Biochemist: The target is the phage major capsid protein from Candidatus Accumulibacter, possibly just one domain of it, and the binder is a 121-residue nanobody.

Target sequence: MSKHLCELQARKTTLVKEARSLTDPAASKKRDLTDEEVSAFDALRTRIDASSVAIGREAALIADENR

Starting nanobody: DVQLQESGGGSVQAGGSLTLSCTASGLLLFIHPVGWYRQAPGKERELIATISVNGKTKYKDSVQGRFIITRDNTGDNTKSTVTLQMNRLKPEDTAVYYCNTRLVSSGEETWGQGTRVTVSS

The two are predicted to dock like this:
């Protein structure tokens, strides 16, 4: 696995972990997310989605290079 | 371990500008609200600017129109910096400046060590 792909995946893992940590308190207390929690989650969601696109792009280039 | 660090302080003549930066280790700064505070000698620490997770800003009247708080997310998408652009500085702006964040879910606050700003007349 390339160094660049590993870095992208590590960044995504960090973002997903934070998203889970954000929602766990509400789930534990059986409550809805607060407005601030929603805003934080949405910010994470945007970056997670961008990371998935970047990972897909890098993986595709690696596959092309190995043909 | 969560730590905030301010940088960019220094000495400047009245009318000048400075840019302060706040960075974090151990947390993702872009998902938490951030505030800038200052404390002049012999005075209480005061909140002067805030930026929400959504990017909404609020300013104390004494700095409104001169100071601009922004988020800078260039580079690594897991990192961000919050900056305070200070324009048209006055001697009354002389203080130690602190950044602060409050974790969205827990309410726990984290403070930086402060950076000194001196404005000479």
């Amino acid at each position: 696995m390339s160094k660049h792909l590993c870095e992208l995946q590590a960044r995504k893992t960090t973002l997903v972990k934070e998203a889970r940590s954000l929602t766990d308190p509400a789930a534990s207390k059986k409550r809805d997310l607060t407005d601030e929690e929603v805003s934080a989650f949405d910010a994470l969601r945007t970056r997670i989605d961008a990371s998935s696109v970047a990972i897909g792009r890098e993986a595709a280039l690696i596959a092309d290079e190995n043909r | 371990d969560v730590q905030l660090q301010e940088s960019g302080g220094g000495s400047v003549q009245a009318g000048g500008s400075l840019t302060l930066s706040c960075t974090a280790s151990g947390l993702l700064l872009f998902i938490h609200p951030v505030g800038w505070y200052r404390q002049a000698p012999g005075k209480e620490r005061e909140l002067i600017a805030t930026i929400s997770v959504n990017g909404k800003t609020k300013y104390k009247d004494s700095v409104q129109g001169r100071f601009i708080i922004t988020r800078d997310n260039t580079g690594d998408n897991t990192k961000s910096t919050v900056t305070l652009q200070m324009n048209r500085l006055k001697p009354e702006d002389t203080a130690v400046y602190y950044c602060n964040t409050r974790l969205v879910s827990s309410g726990e606050e984290t403070w930086g060590q402060g950076t000194r700003v001196t404005v000479s007349s």

How does the starting design sit?

Structural biologist: All structures and binding effects here are computed, and only experiments could confirm them. Numbering runs sequentially along each chain, without an antibody scheme.

The nanobody lies against the target's helices. In CDR1, L28 meets target E18, F30 rests on target L15, A43, L44 and R47, and I31 covers target A40 and L44. In CDR2, V53 touches target S39 and N54 hydrogen-bonds to it. In CDR3, V104 lies against target E36 and E37, and S105 hydrogen-bonds to the latter. Framework residues N73, D76, N77 and T78 together reach target R11, L15 and R47.

Biochemist: The first step is I31L. Is it affinity-enhancing, affinity-reducing or neutral?

Structural biologist: Strongly affinity-reducing, in the prediction. Isoleucine fits against target A40 and L44, but with leucine the nanobody cannot be placed reliably. Both are hydrophobic and equal in size, so the position of the branch probably matters. I31 stays.

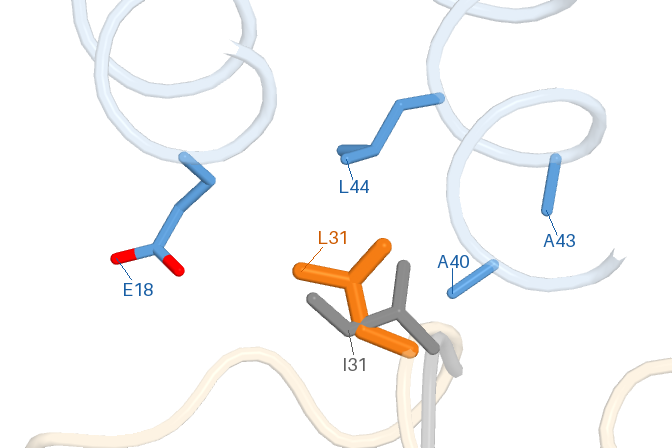
I31L overlaid on the earlier pose near target E18, A40, A43 and L44, with the old side chain gray, the new one orange and target residues blue. These views use one predicted model apiece and draw its polar contacts as dashes; a bond that most other predictions lack is treated as absent in the text.

Biochemist: How does I31Y+V104N change binding?

Structural biologist: It severely erodes predicted binding and is dropped. No dependable pose emerges. Tyrosine may crowd target A40 and L44, while asparagine puts a polar amide where valine meets target E36 and E37. Either could be responsible.

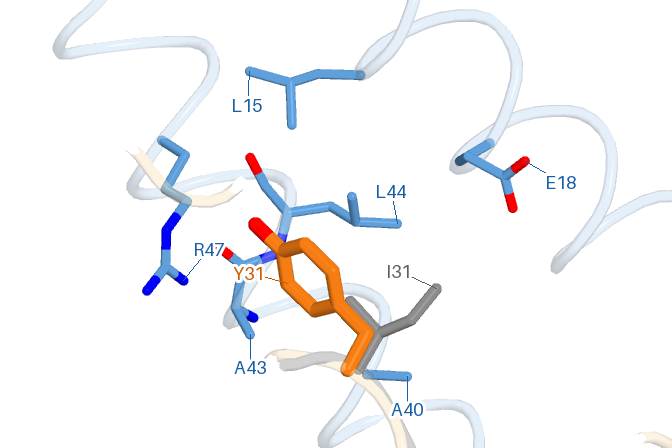
I31Y overlaid on the earlier pose near target A40, A43 and L44.

Biochemist: Does V53Y+S105I make a better, worse or equivalent binder?

Structural biologist: A far worse one, as modelled, with no settled placement. Tyrosine adds bulk beside target S39, and isoleucine cannot supply serine's hydrogen bond to target E37. The starting design remains the best design so far.

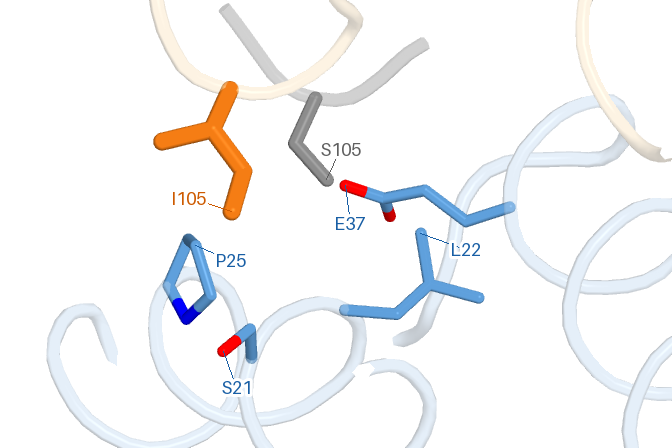
S105I overlaid on the earlier pose near target S21, L22, P25 and E37.

Biochemist: What happens to affinity with V53I+N54K?

Structural biologist: Predicted affinity rises, and both mutations carry forward. I53 keeps valine's contact with target S39 and extends to A40, while K54 leans on that serine instead of hydrogen-bonding to it. Isoleucine's extra carbon may cover the alanine better, though neither mutation is tested alone.

Elsewhere, binder P33 now touches target E36. In the framework, N77 gains contact with target L15, a backbone hydrogen bond to target R47 passes from N77 to N73, and D76 and T78 lose their packing against target R11.

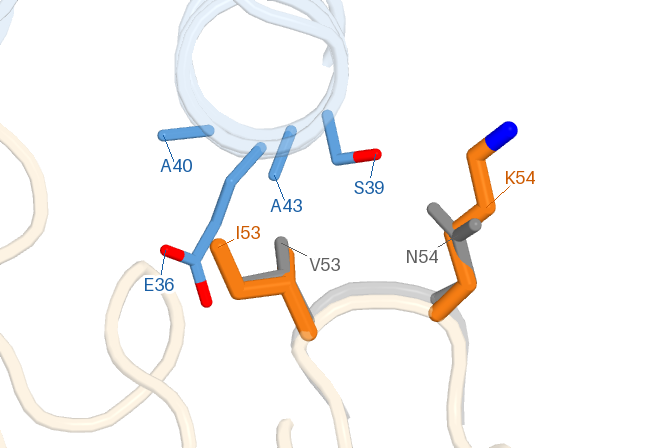
V53I+N54K beside target E36, S39, A40 and A43.

Biochemist: How would you categorise P33H+V104N?

Structural biologist: As sharply reducing predicted affinity, so it is discarded. Binder P33 and V104 both offer nonpolar surfaces to target E36, and their polar replacements leave the pose unresolved. V104N has been in another losing pair, but its own effect remains unknown.

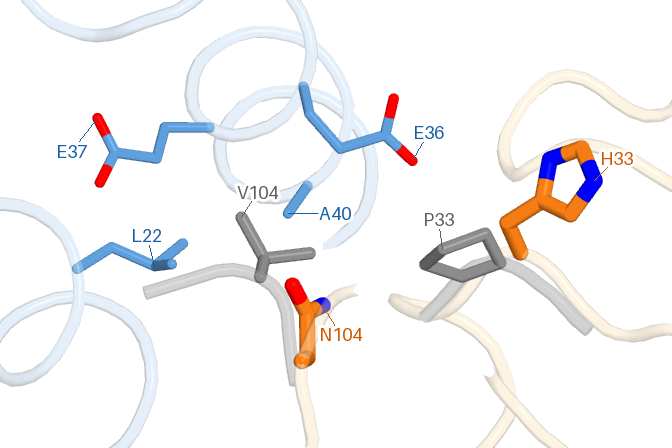
P33H+V104N beside target L22, E36, E37 and A40.

Biochemist: What does P33H alone do to binding?

Structural biologist: It weakens predicted binding, so proline stays. Histidine swaps proline's packing for a hydrogen bond to target E36. Binder D76 regains packing against target R11, while binder N77 leaves target L15 and rearranges its bonds to R47. Proline's rigidity may be worth more than the new hydrogen bond. The milder loss also suggests that V104N adds harm in the previous pair.

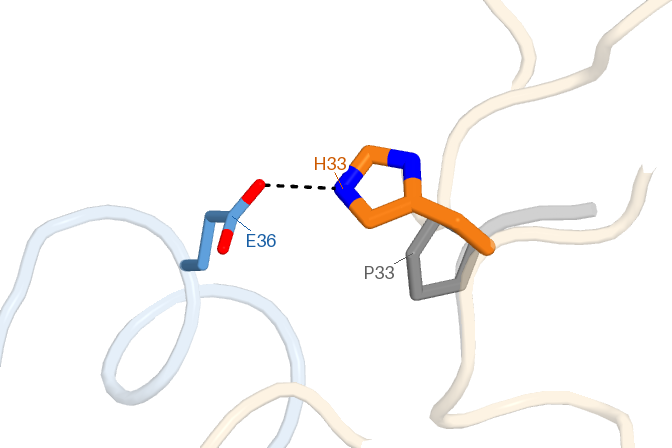
P33H beside target E36.

Biochemist: Is L28V+S105R better, worse or equivalent?

Structural biologist: Far worse by prediction, and not retained. Valine shortens the side chain touching target E18, and arginine replaces a serine that now only grazes target S21 and E37. Without a credible pose, the contacts cannot identify the cause.

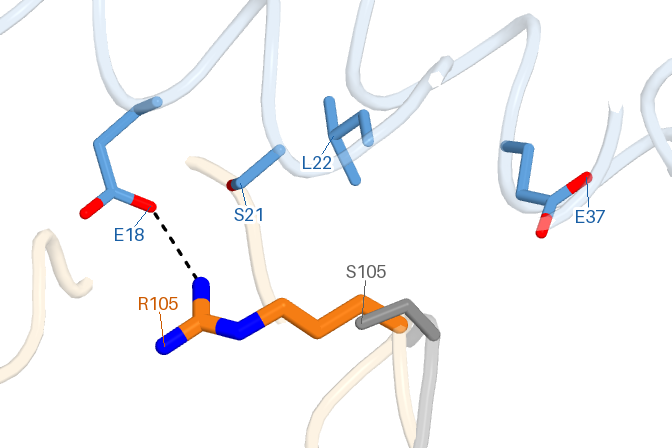
S105R beside target E18, S21, L22 and E37.

Biochemist: Where does affinity go with I31W+K54Q?

Structural biologist: Computed affinity falls steeply, no clear pose survives, and the pair is dropped. Tryptophan may not fit where isoleucine meets target A40 and L44, consistent with a shape-sensitive site. Glutamine also removes a positive charge beside target S39, which could contribute.

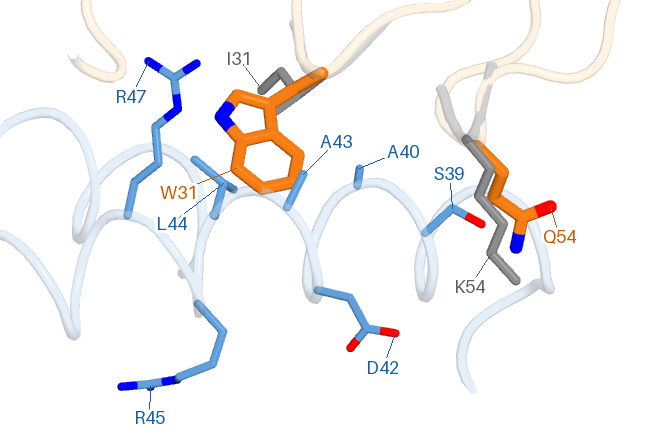
I31W+K54Q overlaid on the earlier pose near target S39, A40, A43 and L44.

Biochemist: Does F30Q+P33N enhance affinity, reduce it or leave it alone?

Structural biologist: It greatly reduces predicted affinity, so neither mutation stays. The placement becomes uncertain. Polar amides replace both the ring spanning target L15, A43, L44 and R47 and the proline against target E36, plausibly sacrificing hydrophobic contact and loop rigidity together.

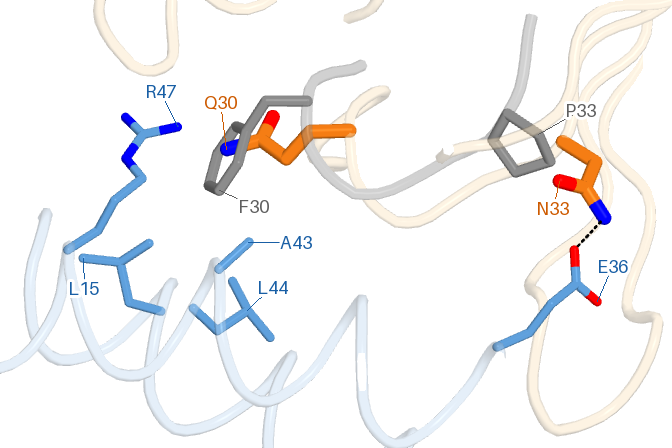
F30Q+P33N beside target L15, E36, A43, L44 and R47.

Biochemist: Briefly, how does L28G+F30Y affect binding?

Structural biologist: It badly erodes modelled binding and is set aside. G28 loses leucine's contact with target E18, and Y30 keeps only target R47 among phenylalanine's partners. Binder L27 picks up target L15, but binder I31 and P33 lose target A40 and E36, respectively. The added hydroxyl may suit the nonpolar patch poorly, or glycine may loosen CDR1.

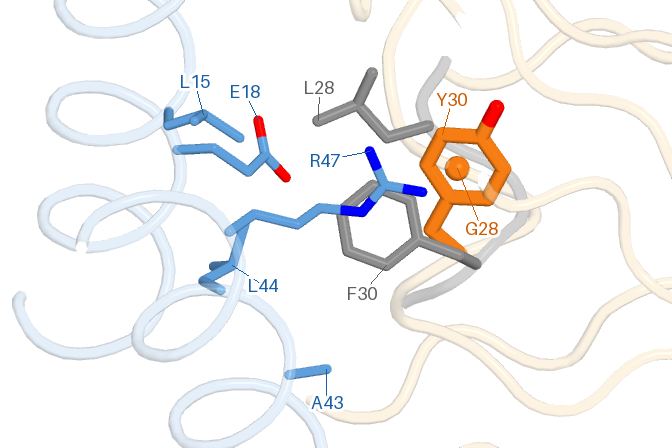
L28G+F30Y beside target L15, E18, A43, L44 and R47.

Biochemist: How do you rate V104A+S105R against the best design so far?

Structural biologist: A worse binder, as predicted, so it is not kept. R105 forms a salt bridge with target E18 and lies against S21, where serine made little contact. However, A104 merely brushes target L22 and E37, whereas valine sat against E36 and E37. The lost packing may outweigh the new charge pair.

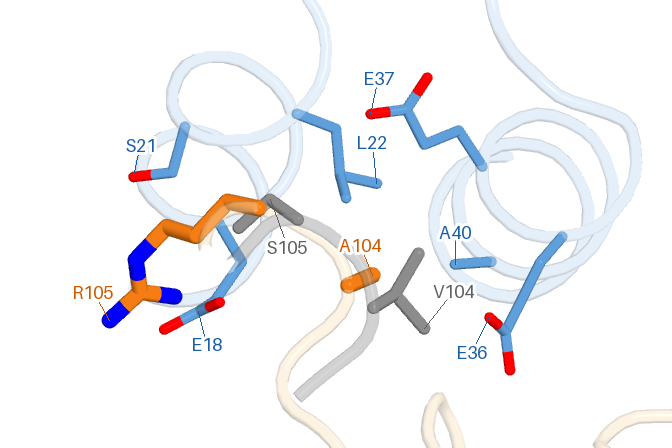
V104A+S105R beside target E18, S21, L22, E36 and E37.

Biochemist: What happens to affinity when L28M+F30V is introduced?

Structural biologist: Expected affinity drops sharply, and the pair is rejected. There is no trustworthy pose. Valine is probably too short to span target L15, A43, L44 and R47 as phenylalanine does, although the more flexible methionine near target E18 may also matter.

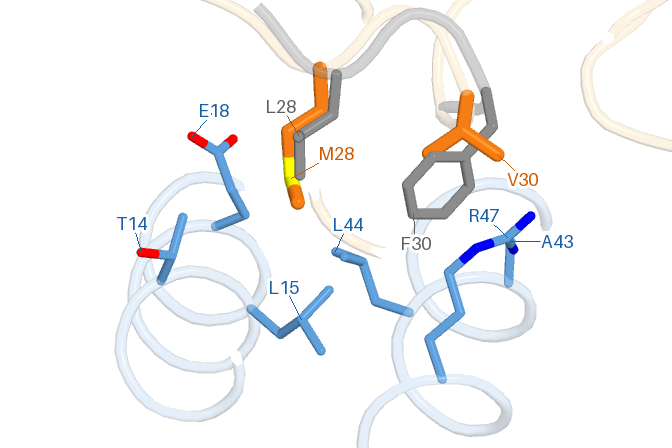
L28M+F30V beside target L15, E18, A43, L44 and R47.

Biochemist: Which category fits F30D+S105T?

Structural biologist: Strongly affinity-reducing, as computed, with no reliable placement, so it is dropped. Aspartate could in principle pair with target R47, but it puts a charge where the ring covered target L15 and L44. That looks more disruptive than threonine's extra methyl near target S21 and E37, though this step cannot separate them.

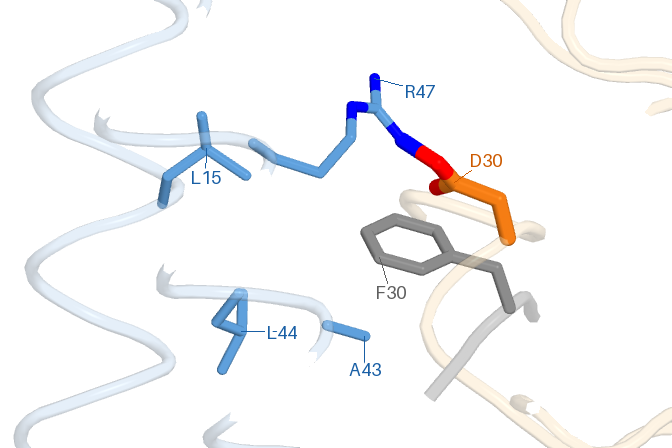
F30D beside target L15, A43, L44 and R47.

Biochemist: How does binding respond to F30Y+K54Y?

Structural biologist: Predicted binding weakens greatly and the pose is undetermined, so F30 and K54 remain. Another loss involving F30Y hints that an aromatic ring is not sufficient at target L15 and L44, but replacing lysine with a broad ring at target S39 could also be costly.

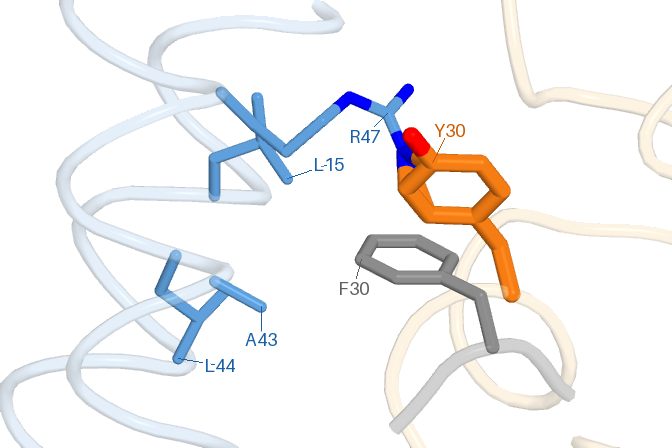
F30Y beside target L15, A43, L44 and R47.

Biochemist: Evaluate S105N: better, worse or equivalent?

Structural biologist: A better binder in the prediction, and now the best design so far. Serine only skims target S21 and E37, whereas asparagine rests against S21 and hydrogen-bonds to it. This mutation comes alone, so it earns the credit, probably because its longer polar side chain reaches the target serine more easily.

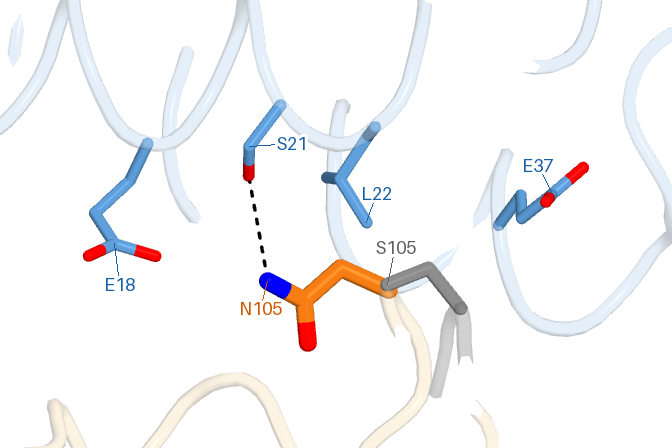
S105N beside target E18, S21, L22 and E37.

Biochemist: What does P33R do to affinity?

Structural biologist: Modelled affinity falls, so proline is kept. Despite their opposite charges, arginine hardly meets target E36, which proline sat against. Binder I31 gains target E18 and binder N73 changes its hold on target R47, but binder N77 loses its contact with target L15 and its hydrogen bond to R47. As with histidine, the compact, rigid proline seems to seat the nanobody better.

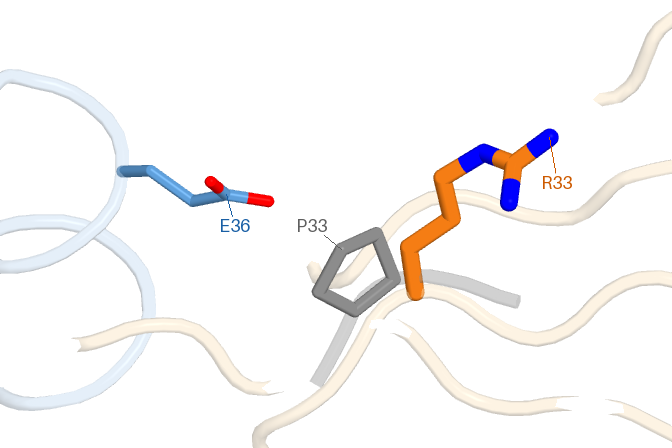
P33R beside target E36.

Biochemist: Is L103N+N105T enhancing, reducing or neutral?

Structural biologist: Affinity-enhancing, by prediction, and both mutations carry forward. T105 exchanges asparagine's contacts with target S21 for packing against target P25 and a hydrogen bond to E37, which suits a side chain bearing both a methyl and a hydroxyl. Binder position 103 has no consistent target contact before or after, but could influence the loop, so the credit cannot be assigned.

Elsewhere, binder R102 gains a salt bridge with target E36, binder G75 a backbone hydrogen bond to target R47, and binder I31 a contact with target E18. Binder P33 and V104 lose contact with target E36 and L22, respectively.

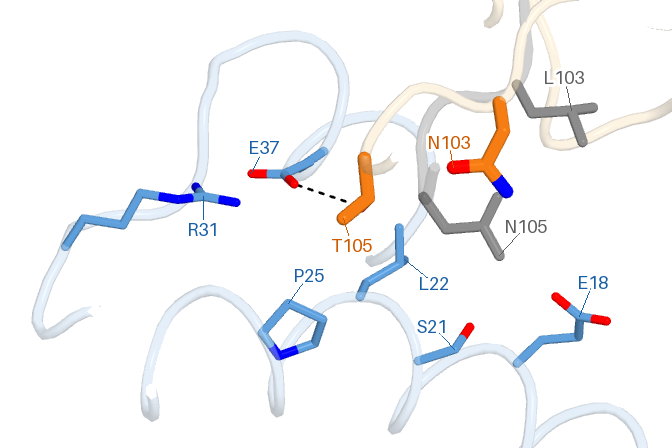
L103N+N105T with target S21, L22, P25 and E37.

Biochemist: How does I53Q+V104H alter binding?

Structural biologist: It heavily erodes computed binding and is discarded. No convincing pose remains. Glutamine makes the contact with target S39 and A40 more polar, and histidine may fit poorly in valine's place against target E36 and E37.

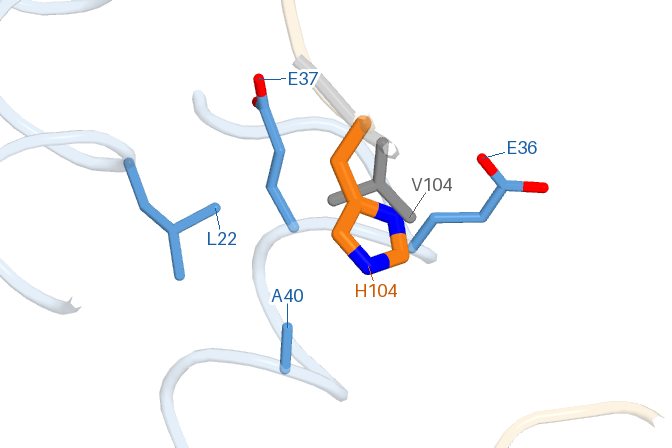
V104H beside target L22, E36, E37 and A40.

Biochemist: Does I31Y+V104E give a better, worse or equivalent binder?

Structural biologist: A far worse one, as predicted, so neither mutation is adopted. The nanobody has no well-defined placement. Tyrosine may disturb isoleucine's fit against target E18, A40 and L44, and glutamate may be repelled by target E36 and E37.

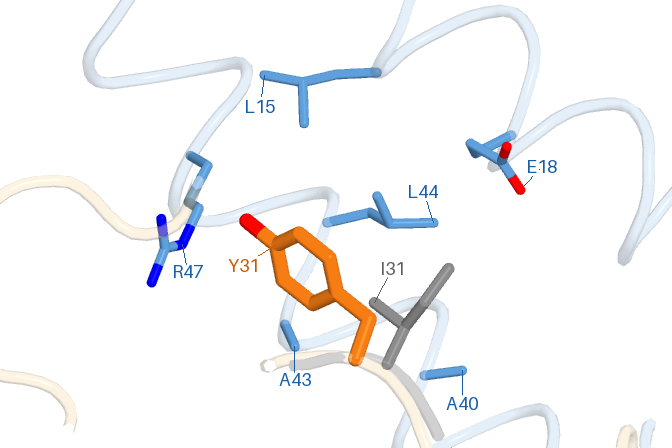
I31Y overlaid on the earlier pose near target E18, A40, A43 and L44.

Biochemist: Which design is best overall?

Structural biologist: The one carrying V53I+N54K+L103N+S105T relative to the start. It is predicted to bind far better than the starting design, with moderate confidence in its interface.

Final sequence: DVQLQESGGGSVQAGGSLTLSCTASGLLLFIHPVGWYRQAPGKERELIATISIKGKTKYKDSVQGRFIITRDNTGDNTKSTVTLQMNRLKPEDTAVYYCNTRNVTSGEETWGQGTRVTVSS

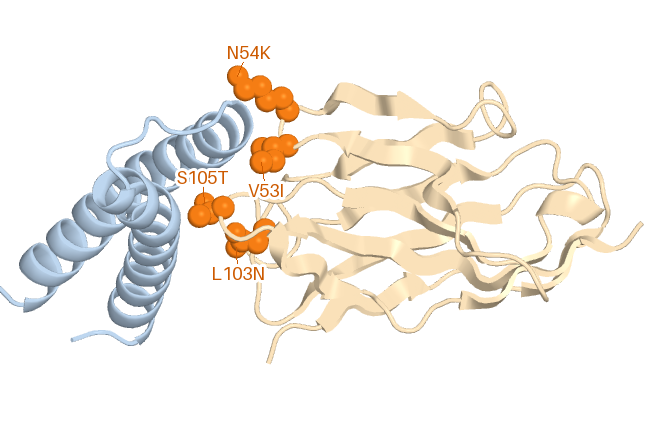
The whole final complex, with the target pale blue, the binder pale orange and side chains that differ from the start as orange spheres.

Biochemist: What does this target want from a binder?

Structural biologist: The predictions favor closely fitted hydrophobic side chains at the centre: binder F30 against target A43, L44 and R47, binder I31 against target E18, A40 and L44, and binder I53 against target S39 and A40, with K54 alongside.

In CDR3, they favor keeping valine at 104 against target E36 and E37, with a modest polar side chain at 105 that both packs and hydrogen-bonds, such as asparagine or, together with N103, threonine. Salt bridges join binder R102 to target E36 and binder D76 to target R11, while framework N73, G75 and N77 hydrogen-bond to target R47, although none of these binder positions is tested by mutation.

The predictions argue against leucine at binder position 31, and against replacing binder P33 with histidine or arginine, even beside an acidic partner. Every variant that alters binder L28, F30 or V104, or puts an aromatic ring at 31, also loses, though always with a second mutation present. On this surface, a new hydrogen bond or salt bridge does not by itself improve predicted binding, and preserving the fit of the nonpolar side chains appears to come first.